# Reading an antibody interface on a helix-turn-helix protein

We start with an antibody Fv, modelled against a stretch of helix and the following loop in an HTH cro/C1-type domain-containing protein from Echinicola. Every structure here, and every gain or loss in binding, comes from computation, with no measurement to confirm it.

Target: MEKEEFDIIKIKLSLIVYNCLYSNKLLFRTDRDLAVHNESSLASELGVRKATVTDLLYCKSLPSTKTIFLILNAFKISFSDFAKMFDKINDKEAIDHIKNISHKMDVLKNL

Starting design: VH: QVQLQQSGAELVRPGTSVKISCKASGYTNNDYFIGWVKQRPGHGLEWIGDILIADRFINYNEKFKGKATLTADTSSSTAYMQLSSLTSEDSAVYFCATYASGVAYWGQGTTLTVSS VL: DIQMTQSSSSFSVSLGDRTTITCKASEDIRKWLAWFQQKPGNAPRLLISGASTLGTGVPSRFSGSGSGKDYTLSITSLQTEDVATYYCQQTISESMTFGGGTKLEIK

Predicted starting complex, target first:
């Protein structure tokens, strides 16, 4: 698998996790028992350091197969639904996500 | 015990701005939100928007974009709502609120009167 | 924004009677709905969350039901302290919009 193909996989995985966290962040406002609602609580649910989740979200690493299945379990997503989400991501959405994470990286550097 | 304390009543002129505060006490971490609600007589409740304190993420009702600006100071546990370009239609009671399992916490309300 | 409609603006009901208040969403809100009670001069009080979960300290004569776009608050054995305005609120989207309110009065 060439480096460019890994970059696309990282971007799609990052976007899926970002969208799931975003949705759960909104639901958490009124469901305080929702275990996974931010990066820290996702890391806790997966049994990993926060940096592992951050690296995934900013496309710095490709997670192991084990980590992918733990992520799906944490969000209560079936494997078939995950496949649909992954296949639906088009180039525009991927480019927009790259711009978004690049902007967030720039904001963090200036803090 | 969670409590929300709002700043006092305001009497202001049209075209000015006002900043209403909401101080939260009884929390042990920043993992909560502060929402803002407008209530005019005869108009019911309107959700203005909310701010998630931990990451300062802000959600606005589209009707209030450009009218309301939400901010927070985590060191003082205080959320703020600034209302700009005030008109008589902005005269209302404004509440801050946050929700928890089985309970909603509301501030006492801040009456804003915009008078020419 | 999701629009929330309460079809009746007011009801007149006798003490001890059963009544229902309805709320319709402009799209499926998957039971992410809260009910609030507000008396004049007071902040609203949470009655029901998640369409059907009773709030802390709320009397059992209050109950909620519904799914999809259509939701109902039921009050059995109406008491004098239940005279208030009742609001639904969807809690699924960025803007957590309220319904227009239903005022409950005693005959």
């Amino acid at each position: 698998m060439e480096k460019e193909e890994f970059d696309i996989i990282k971007i799609k995985l990052s976007l899926i996790v970002y969208n799931c966290l975003y949705s759960n962040k909104l639901l958490f406002r009124t469901d305080r028992d929702l275990a996974v609602h931010n990066e820290s609580s996702l890391a806790s649910e997966l049994g990993v350091r926060k940096a592992t989740v951050t690296d995934l979200l900013y496309c710095k690493s490709l997670p192991s197969t084990k980590t992918i299945f733990l992520i799906l379990n944490a969000f209560k997503i079936s494997f078939s639904d995950f496949a649909k989400m992954f296949d639906k991501i088009n180039d525009k959405e991927a480019i927009d996500h790259i711009k978004n994470i690049s902007h967030k990286m720039d904001v963090l550097k200036n803090l | 015990q969670v409590q929300l304390q709002q700043s006092g009543a305001e009497l202001v002129r049209p075209g000015t701005s006002v900043k209403i505060s909401c101080k939260a006490s009884g929390y042990t971490n920043n993992d909560y939100f502060i929402g803002w609600v407008k209530q005019r007589p005869g108009h019911g409740l309107e959700w203005i928007g909310d701010i998630l304190i931990a990451d300062r993420f802000i959600n606005y009702n589209e009707k209030f974009k450009g009218k309301a600006t939400l901010t927070a100071d985590t060191s003082s546990s205080t959320a703020y709502m600034q209302l700009s370009s005030l008109t008589s239609e902005d005269s209302a009671v404004y509440f801050c609120a946050t929700y928890a399992s089985g309970v909603a916490y509301w501030g006492q309300g801040t009456t804003l009167t915009v008078s020419s | 924004d999701i629009q929330m409609t309460q079809s009746s603006s007011s009801f007149s009901v006798s003490l001890g009677d059963r009544t229902t208040i309805t709320c319709k969403a402009s799209e499926d809100i998957r039971k992410w709905l809260a009910w609030f009670q507000q008396k004049p001069g007071n902040a609203p009080r949470l009655l029901i969350s998640g369409a059907s979960t009773l709030g802390t300290g709320v009397p059992s004569r209050f109950s909620g039901s519904g799914s999809g776009k259509d939701y109902t608050l039921s009050i059995t054995s109406l008491q004098t302290e239940d005279v208030a305005t009742y609001y639904c609120q969807q809690t699924i989207s960025e803007s957590m919009t309220f319904g227009g309110g239903t005022k409950l009065e005693i005959k």

HC and LC mark the antibody's heavy and light chains, each numbered sequentially; residues without these labels belong to the target. On the helix, Arg29 forms a salt bridge with HC Asp50, lies against HC Phe33 and LC Met96, and hydrogen-bonds with LC Ser93 and LC Glu94. Lys25 pairs with HC Asp55, Tyr22 meets HC Phe57, and Leu27 meets LC Trp32. HC Asp31 reaches Arg32 in the loop.

Each round is compared with the reference, the best design up to that point.

## The rim of the site

Round 1 makes HC A100S, which is predicted to improve binding and becomes the reference. This CDR-H3 position only grazes Arg32, as alanine or as serine. A small hydroxyl may suit the polar surroundings, but the contacts don't explain the gain.

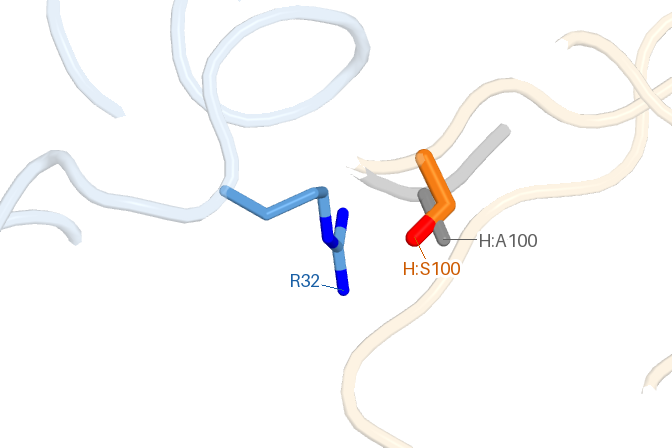
HC A100S beside target Arg32, with the old side chain gray, the new one orange and target residues blue. Dashes in these pictures mark polar contacts in a single prediction; some don't hold up in repeat predictions, and the text doesn't count them.

In round 2, with LC E94D, predicted affinity falls. The CDR-L3 glutamate hydrogen-bonds to Tyr22, rests on Tyr22 and Leu26, and makes a backbone hydrogen bond with Arg29. The variant cannot be placed reliably, but since aspartate keeps the charge and is one carbon shorter, reach probably matters.

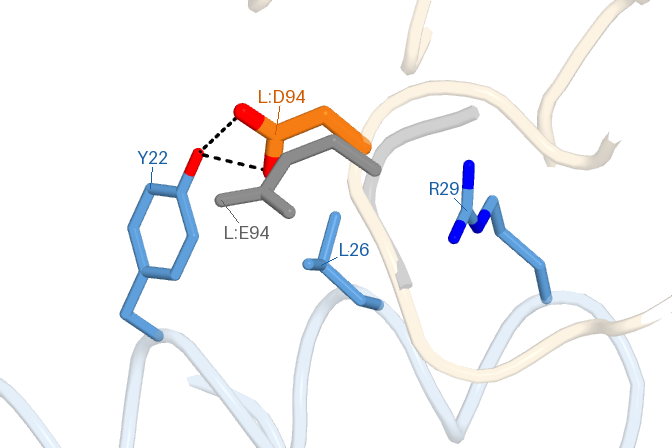
LC E94D with target Tyr22, Leu26 and Arg29.

Round 3 combines HC D31F + Y32R, and predicted affinity falls sharply. In CDR-H1, HC Asp31 lies against Phe28 and makes a backbone hydrogen bond with Arg32, which HC Tyr32 just brushes. Removing an acid and adding a base near that arginine could be unfavorable, though the pose is uncertain and we can't divide the blame.

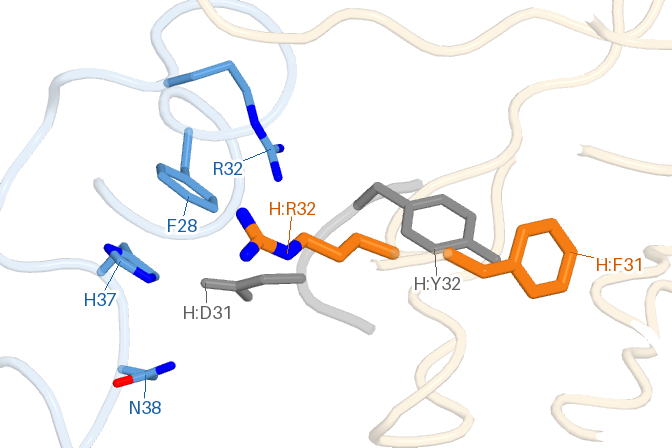
HC D31F + Y32R laid onto the earlier pose, with target Phe28, Arg32, His37 and Asn38.

## The CDR3 loops, from Arg29 to Arg32

Round 4, HC S101T + LC M96E, is predicted to impair binding severely. HC Ser101 hardly reaches Arg32, while LC Met96 sits against Arg29. No dependable pose emerges. An acid near arginine sounds attractive, but HC Asp50 already supplies one, and a second may be costly to bury. The threonine could also contribute.

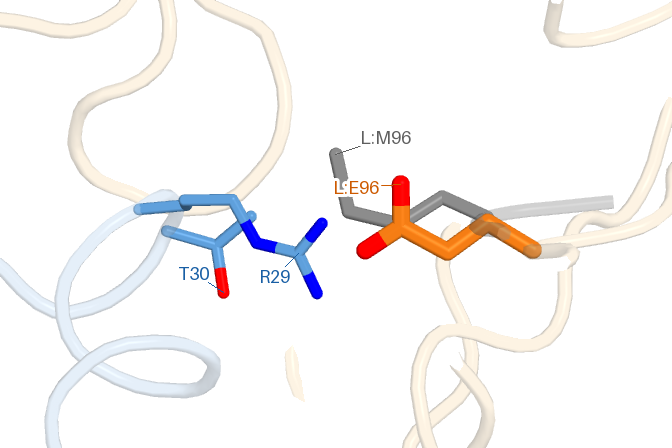
LC M96E laid onto the earlier pose, with target Arg29 and Thr30.

Round 5 tries LC M96W alone and brings a large drop in predicted affinity. We lack a trustworthy structure, but the rigid indole may be too bulky for the space methionine fills beside Arg29.

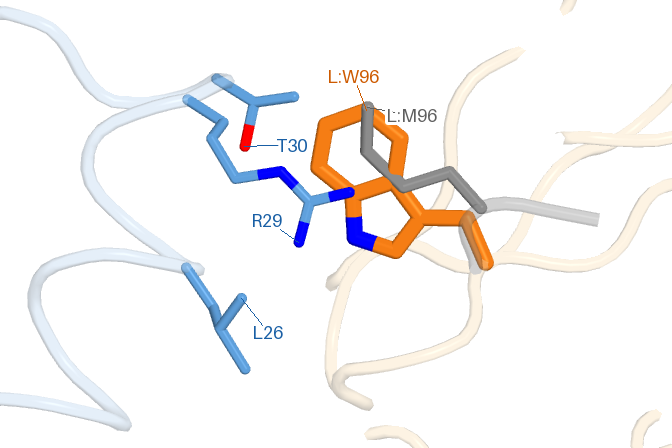
LC M96W with target Leu26, Arg29 and Thr30.

With HC S100T in round 6, predicted binding is essentially unchanged, so serine stays. Both residues only skim Arg32, and there seems to be room for an extra methyl group without any benefit from it.

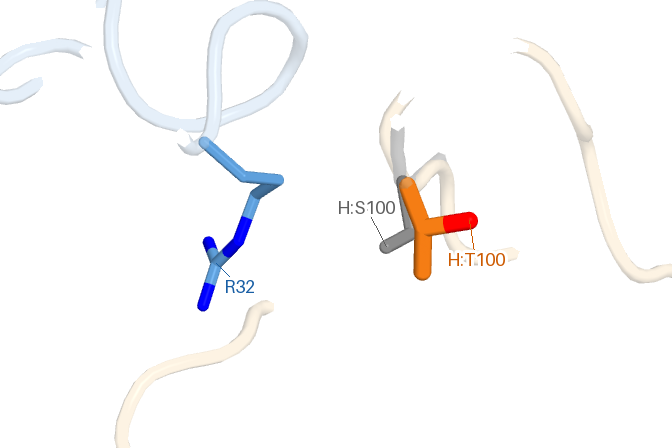
HC S100T next to target Arg32.

Round 7 introduces LC M96K, and predicted affinity falls steeply. Lysine is long and flexible like methionine, but would bring a positive charge up to Arg29. With the pose unresolved, we can only infer that this spot prefers an uncharged side chain of moderate size.

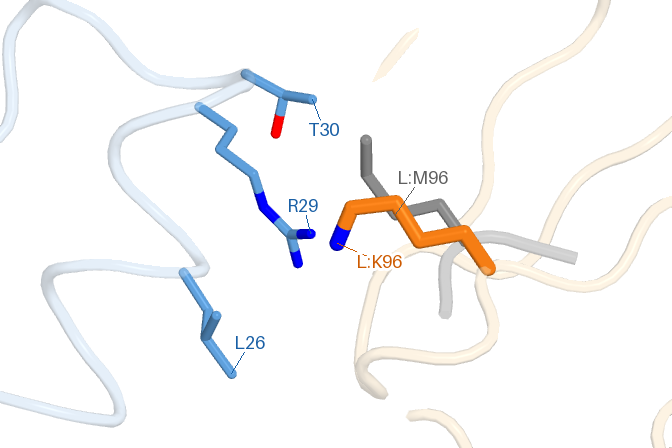
LC M96K laid onto the earlier pose, with target Leu26, Arg29 and Thr30.

LC S93E, in round 8, is predicted to impair binding. The serine's hydrogen bond with Arg29 involves the backbone, so a longer side chain need not help. Glutamate might disturb the loop or repel neighboring LC Glu94, though the model is too uncertain to say.

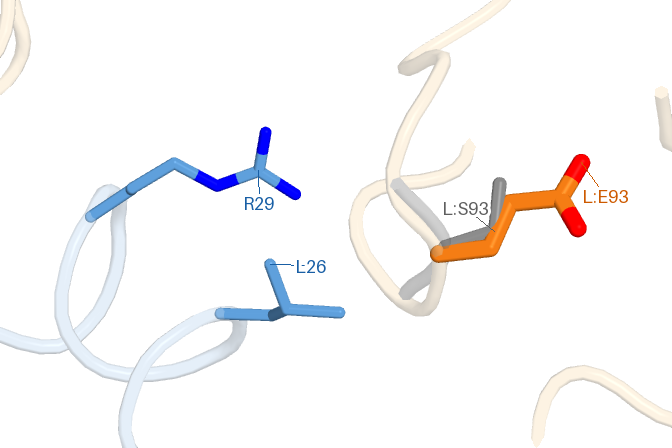
LC S93E with target Leu26 and Arg29.

Round 9 pairs HC Y99E + LC T91D, at a heavy cost in predicted affinity. Both original residues press against Thr30, and the variant has no reliable placement. Two carboxylates plausibly make poor packing partners for a neutral threonine, but neither substitution is tested separately.

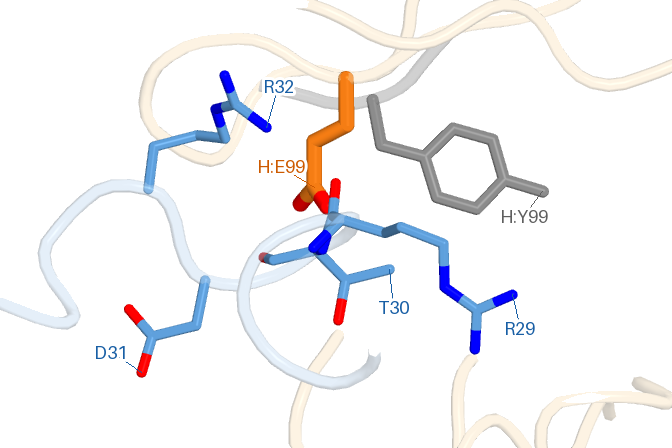
HC Y99E laid onto the earlier pose, with target Arg29, Thr30, Asp31 and Arg32.

For HC A104S + LC M96L in round 10, predicted affinity holds about level, and the reference stands. HC position 104 has no lasting target contact either way, and the leucine keeps methionine's contact with Arg29. Elsewhere, HC Tyr27 meets Arg32, HC Phe57 meets Leu26, and HC Ser101 hydrogen-bonds to Asp33, while HC Leu52 loses its packing on Lys25 and Arg29. These gains and losses may cancel.

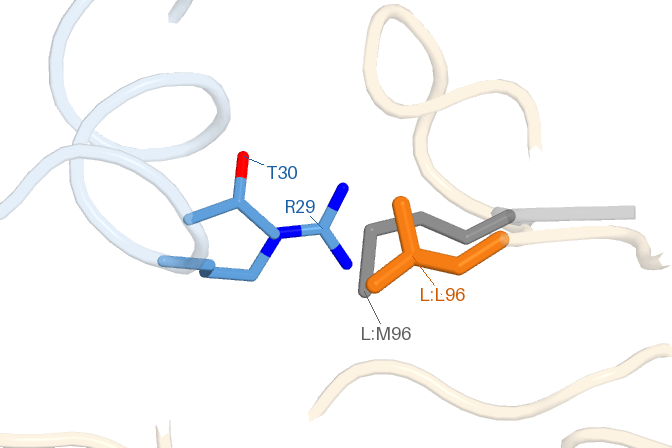
LC M96L with target Arg29 and Thr30.

## CDR-H2 and CDR-H1 along the helix

Round 11 makes HC D50Y, which is predicted to impair binding greatly. The aspartate is the salt-bridge partner of Arg29. Tyrosine removes that charge and adds a large ring, and either could account for the result, since there is no credible pose to inspect.

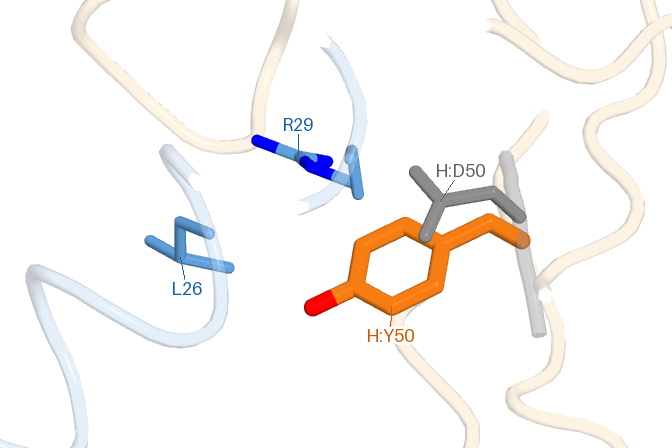
HC D50Y laid onto the earlier pose, with target Leu26 and Arg29.

Predicted affinity falls a long way in round 12, with HC D31Q + F57Y. Glutamine lengthens and neutralizes the residue by Phe28 and Arg32, while tyrosine adds a hydroxyl to the ring against Tyr22. The new contacts are uncertain, and either substitution could be responsible.

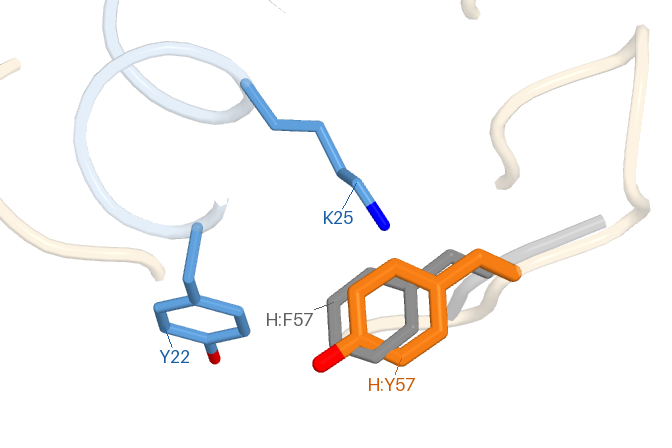
HC F57Y laid onto the earlier pose, with target Tyr22 and Lys25.

Round 13 brings HC F57I + LC R30Y, and predicted binding is much weaker. HC Phe57 lies against Tyr22, whereas LC Arg30 has no persistent target contact. That makes the lost ring the likelier suspect, but the pair is not separated and the pose is unsettled.

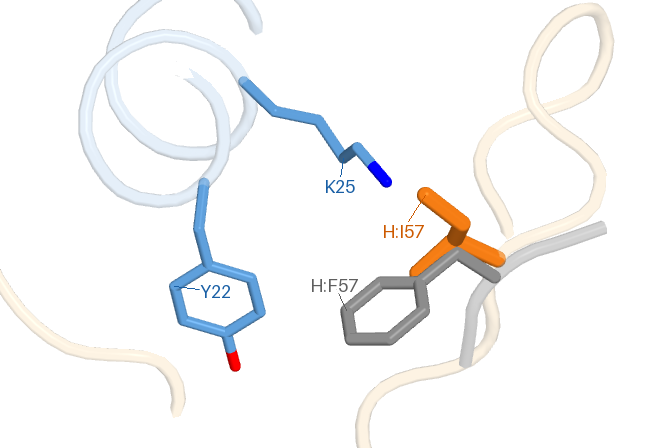
HC F57I laid onto the earlier pose, with target Tyr22 and Lys25.

In round 14, HC D31N is predicted to impair binding. Asparagine has nearly the shape of aspartate, without the charge. Although the variant cannot be positioned with confidence, this suggests that an acid is useful near Arg32, consistent with the phenylalanine and glutamine variants.

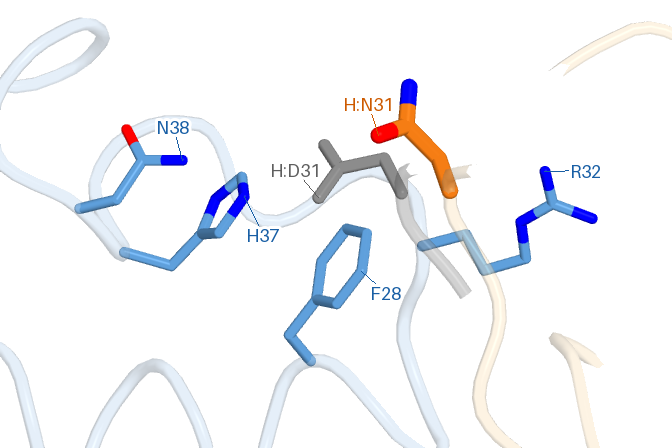
HC D31N with target Phe28, Arg32, His37 and Asn38.

## Around Arg29, Leu27 and Lys25

Round 15 takes LC M96L by itself; predicted affinity rises, and this becomes the reference. Leucine still rests against Arg29. As in round 10, HC Phe57 gains Leu26, HC Ser101 hydrogen-bonds to Asp33, and HC Leu52 stops packing on Lys25 and Arg29. A compact, less flexible hydrophobic residue seems to fit where tryptophan and the charged residues do not. The comparison suggests that HC A104S offset this gain earlier, for reasons the contacts leave unclear.

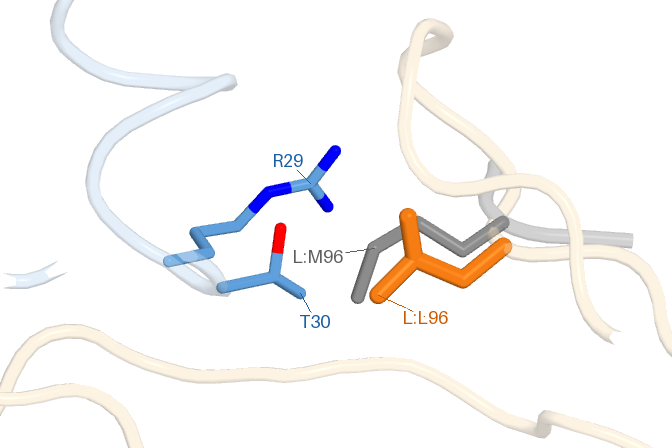
LC M96L beside target Arg29 and Thr30.

Round 16, HC L52N + LC W32Y, is predicted to improve binding, and both substitutions enter the reference. HC position 52 goes from grazing Lys25 to having no stable contact. The smaller CDR-L1 ring keeps Leu27 but gives up the target's Asp31. Meanwhile HC Asp31 gains a hydrogen bond to Asn38, HC Phe33 gains Lys25, and HC Phe57 loses Leu26. The interface may settle better with these smaller residues, but neither can be credited individually.

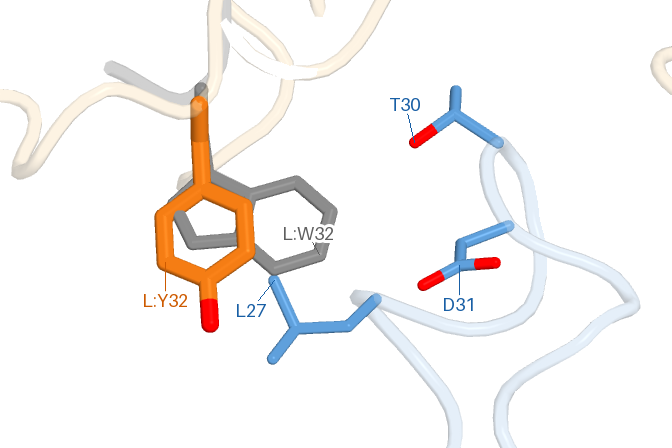
LC W32Y with target Leu27, Thr30 and Asp31.

With HC D55Q in round 17, predicted affinity falls sharply. The salt bridge to Lys25 disappears, and glutamine finds no steady partner. HC Phe33 also loses Lys25 and Phe28, HC Asp31 loses Asn38, and HC Arg56 now touches Asn110. The charge pair probably helps hold the heavy chain in position.

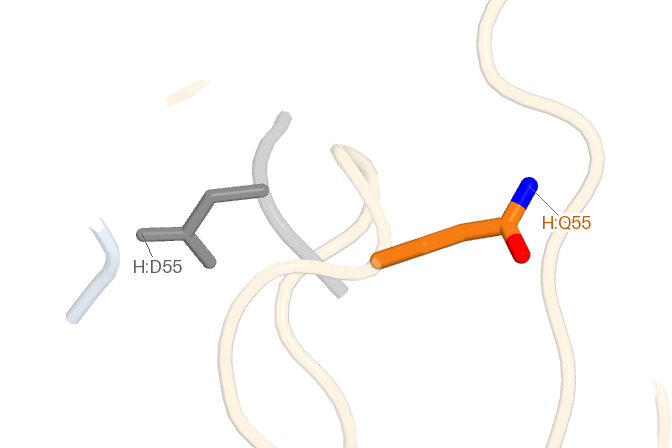
HC D55Q, with the old binder laid onto the new pose and no target residue close enough to be drawn.

## The whole interface

The best design overall is that of round 16, carrying HC L52N + A100S and LC W32Y + M96L. Its predicted binding is far better than the starting design's, and its modelled interface is moderately confident.

Final design: VH: QVQLQQSGAELVRPGTSVKISCKASGYTNNDYFIGWVKQRPGHGLEWIGDINIADRFINYNEKFKGKATLTADTSSSTAYMQLSSLTSEDSAVYFCATYSSGVAYWGQGTTLTVSS VL: DIQMTQSSSSFSVSLGDRTTITCKASEDIRKYLAWFQQKPGNAPRLLISGASTLGTGVPSRFSGSGSGKDYTLSITSLQTEDVATYYCQQTISESLTFGGGTKLEIK

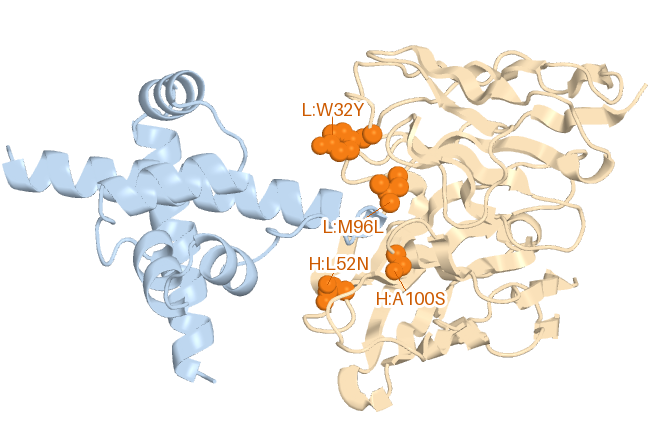
The final complex, with the target pale blue, the binder pale orange and side chains that differ from the start as orange spheres.

So what does this target want? The predictions favor short acids facing its basic residues: HC Asp50 for Arg29, HC Asp55 for Lys25, and HC Asp31 near Arg32, where it also hydrogen-bonds to His37 and Asn38. At LC 94 they favor glutamate, long enough to reach Tyr22. Beside Arg29, they prefer leucine at LC 96 and serine at LC 93, and at the rim a small hydroxyl-bearing residue at HC 100.

The modelled packing comes largely from rings, whose individual roles are less well tested: HC Phe33 on Lys25, Phe28 and Arg29, HC Phe57 on Tyr22 and Lys25, LC Tyr32 on Leu27, and HC Tyr99, alongside LC Thr91, on Thr30.

The predictions argue against neutralizing those aspartates, shortening LC Glu94, putting bulk or charge at LC 96, or adding acids at LC 93 or around Thr30 simply because the site has basic residues.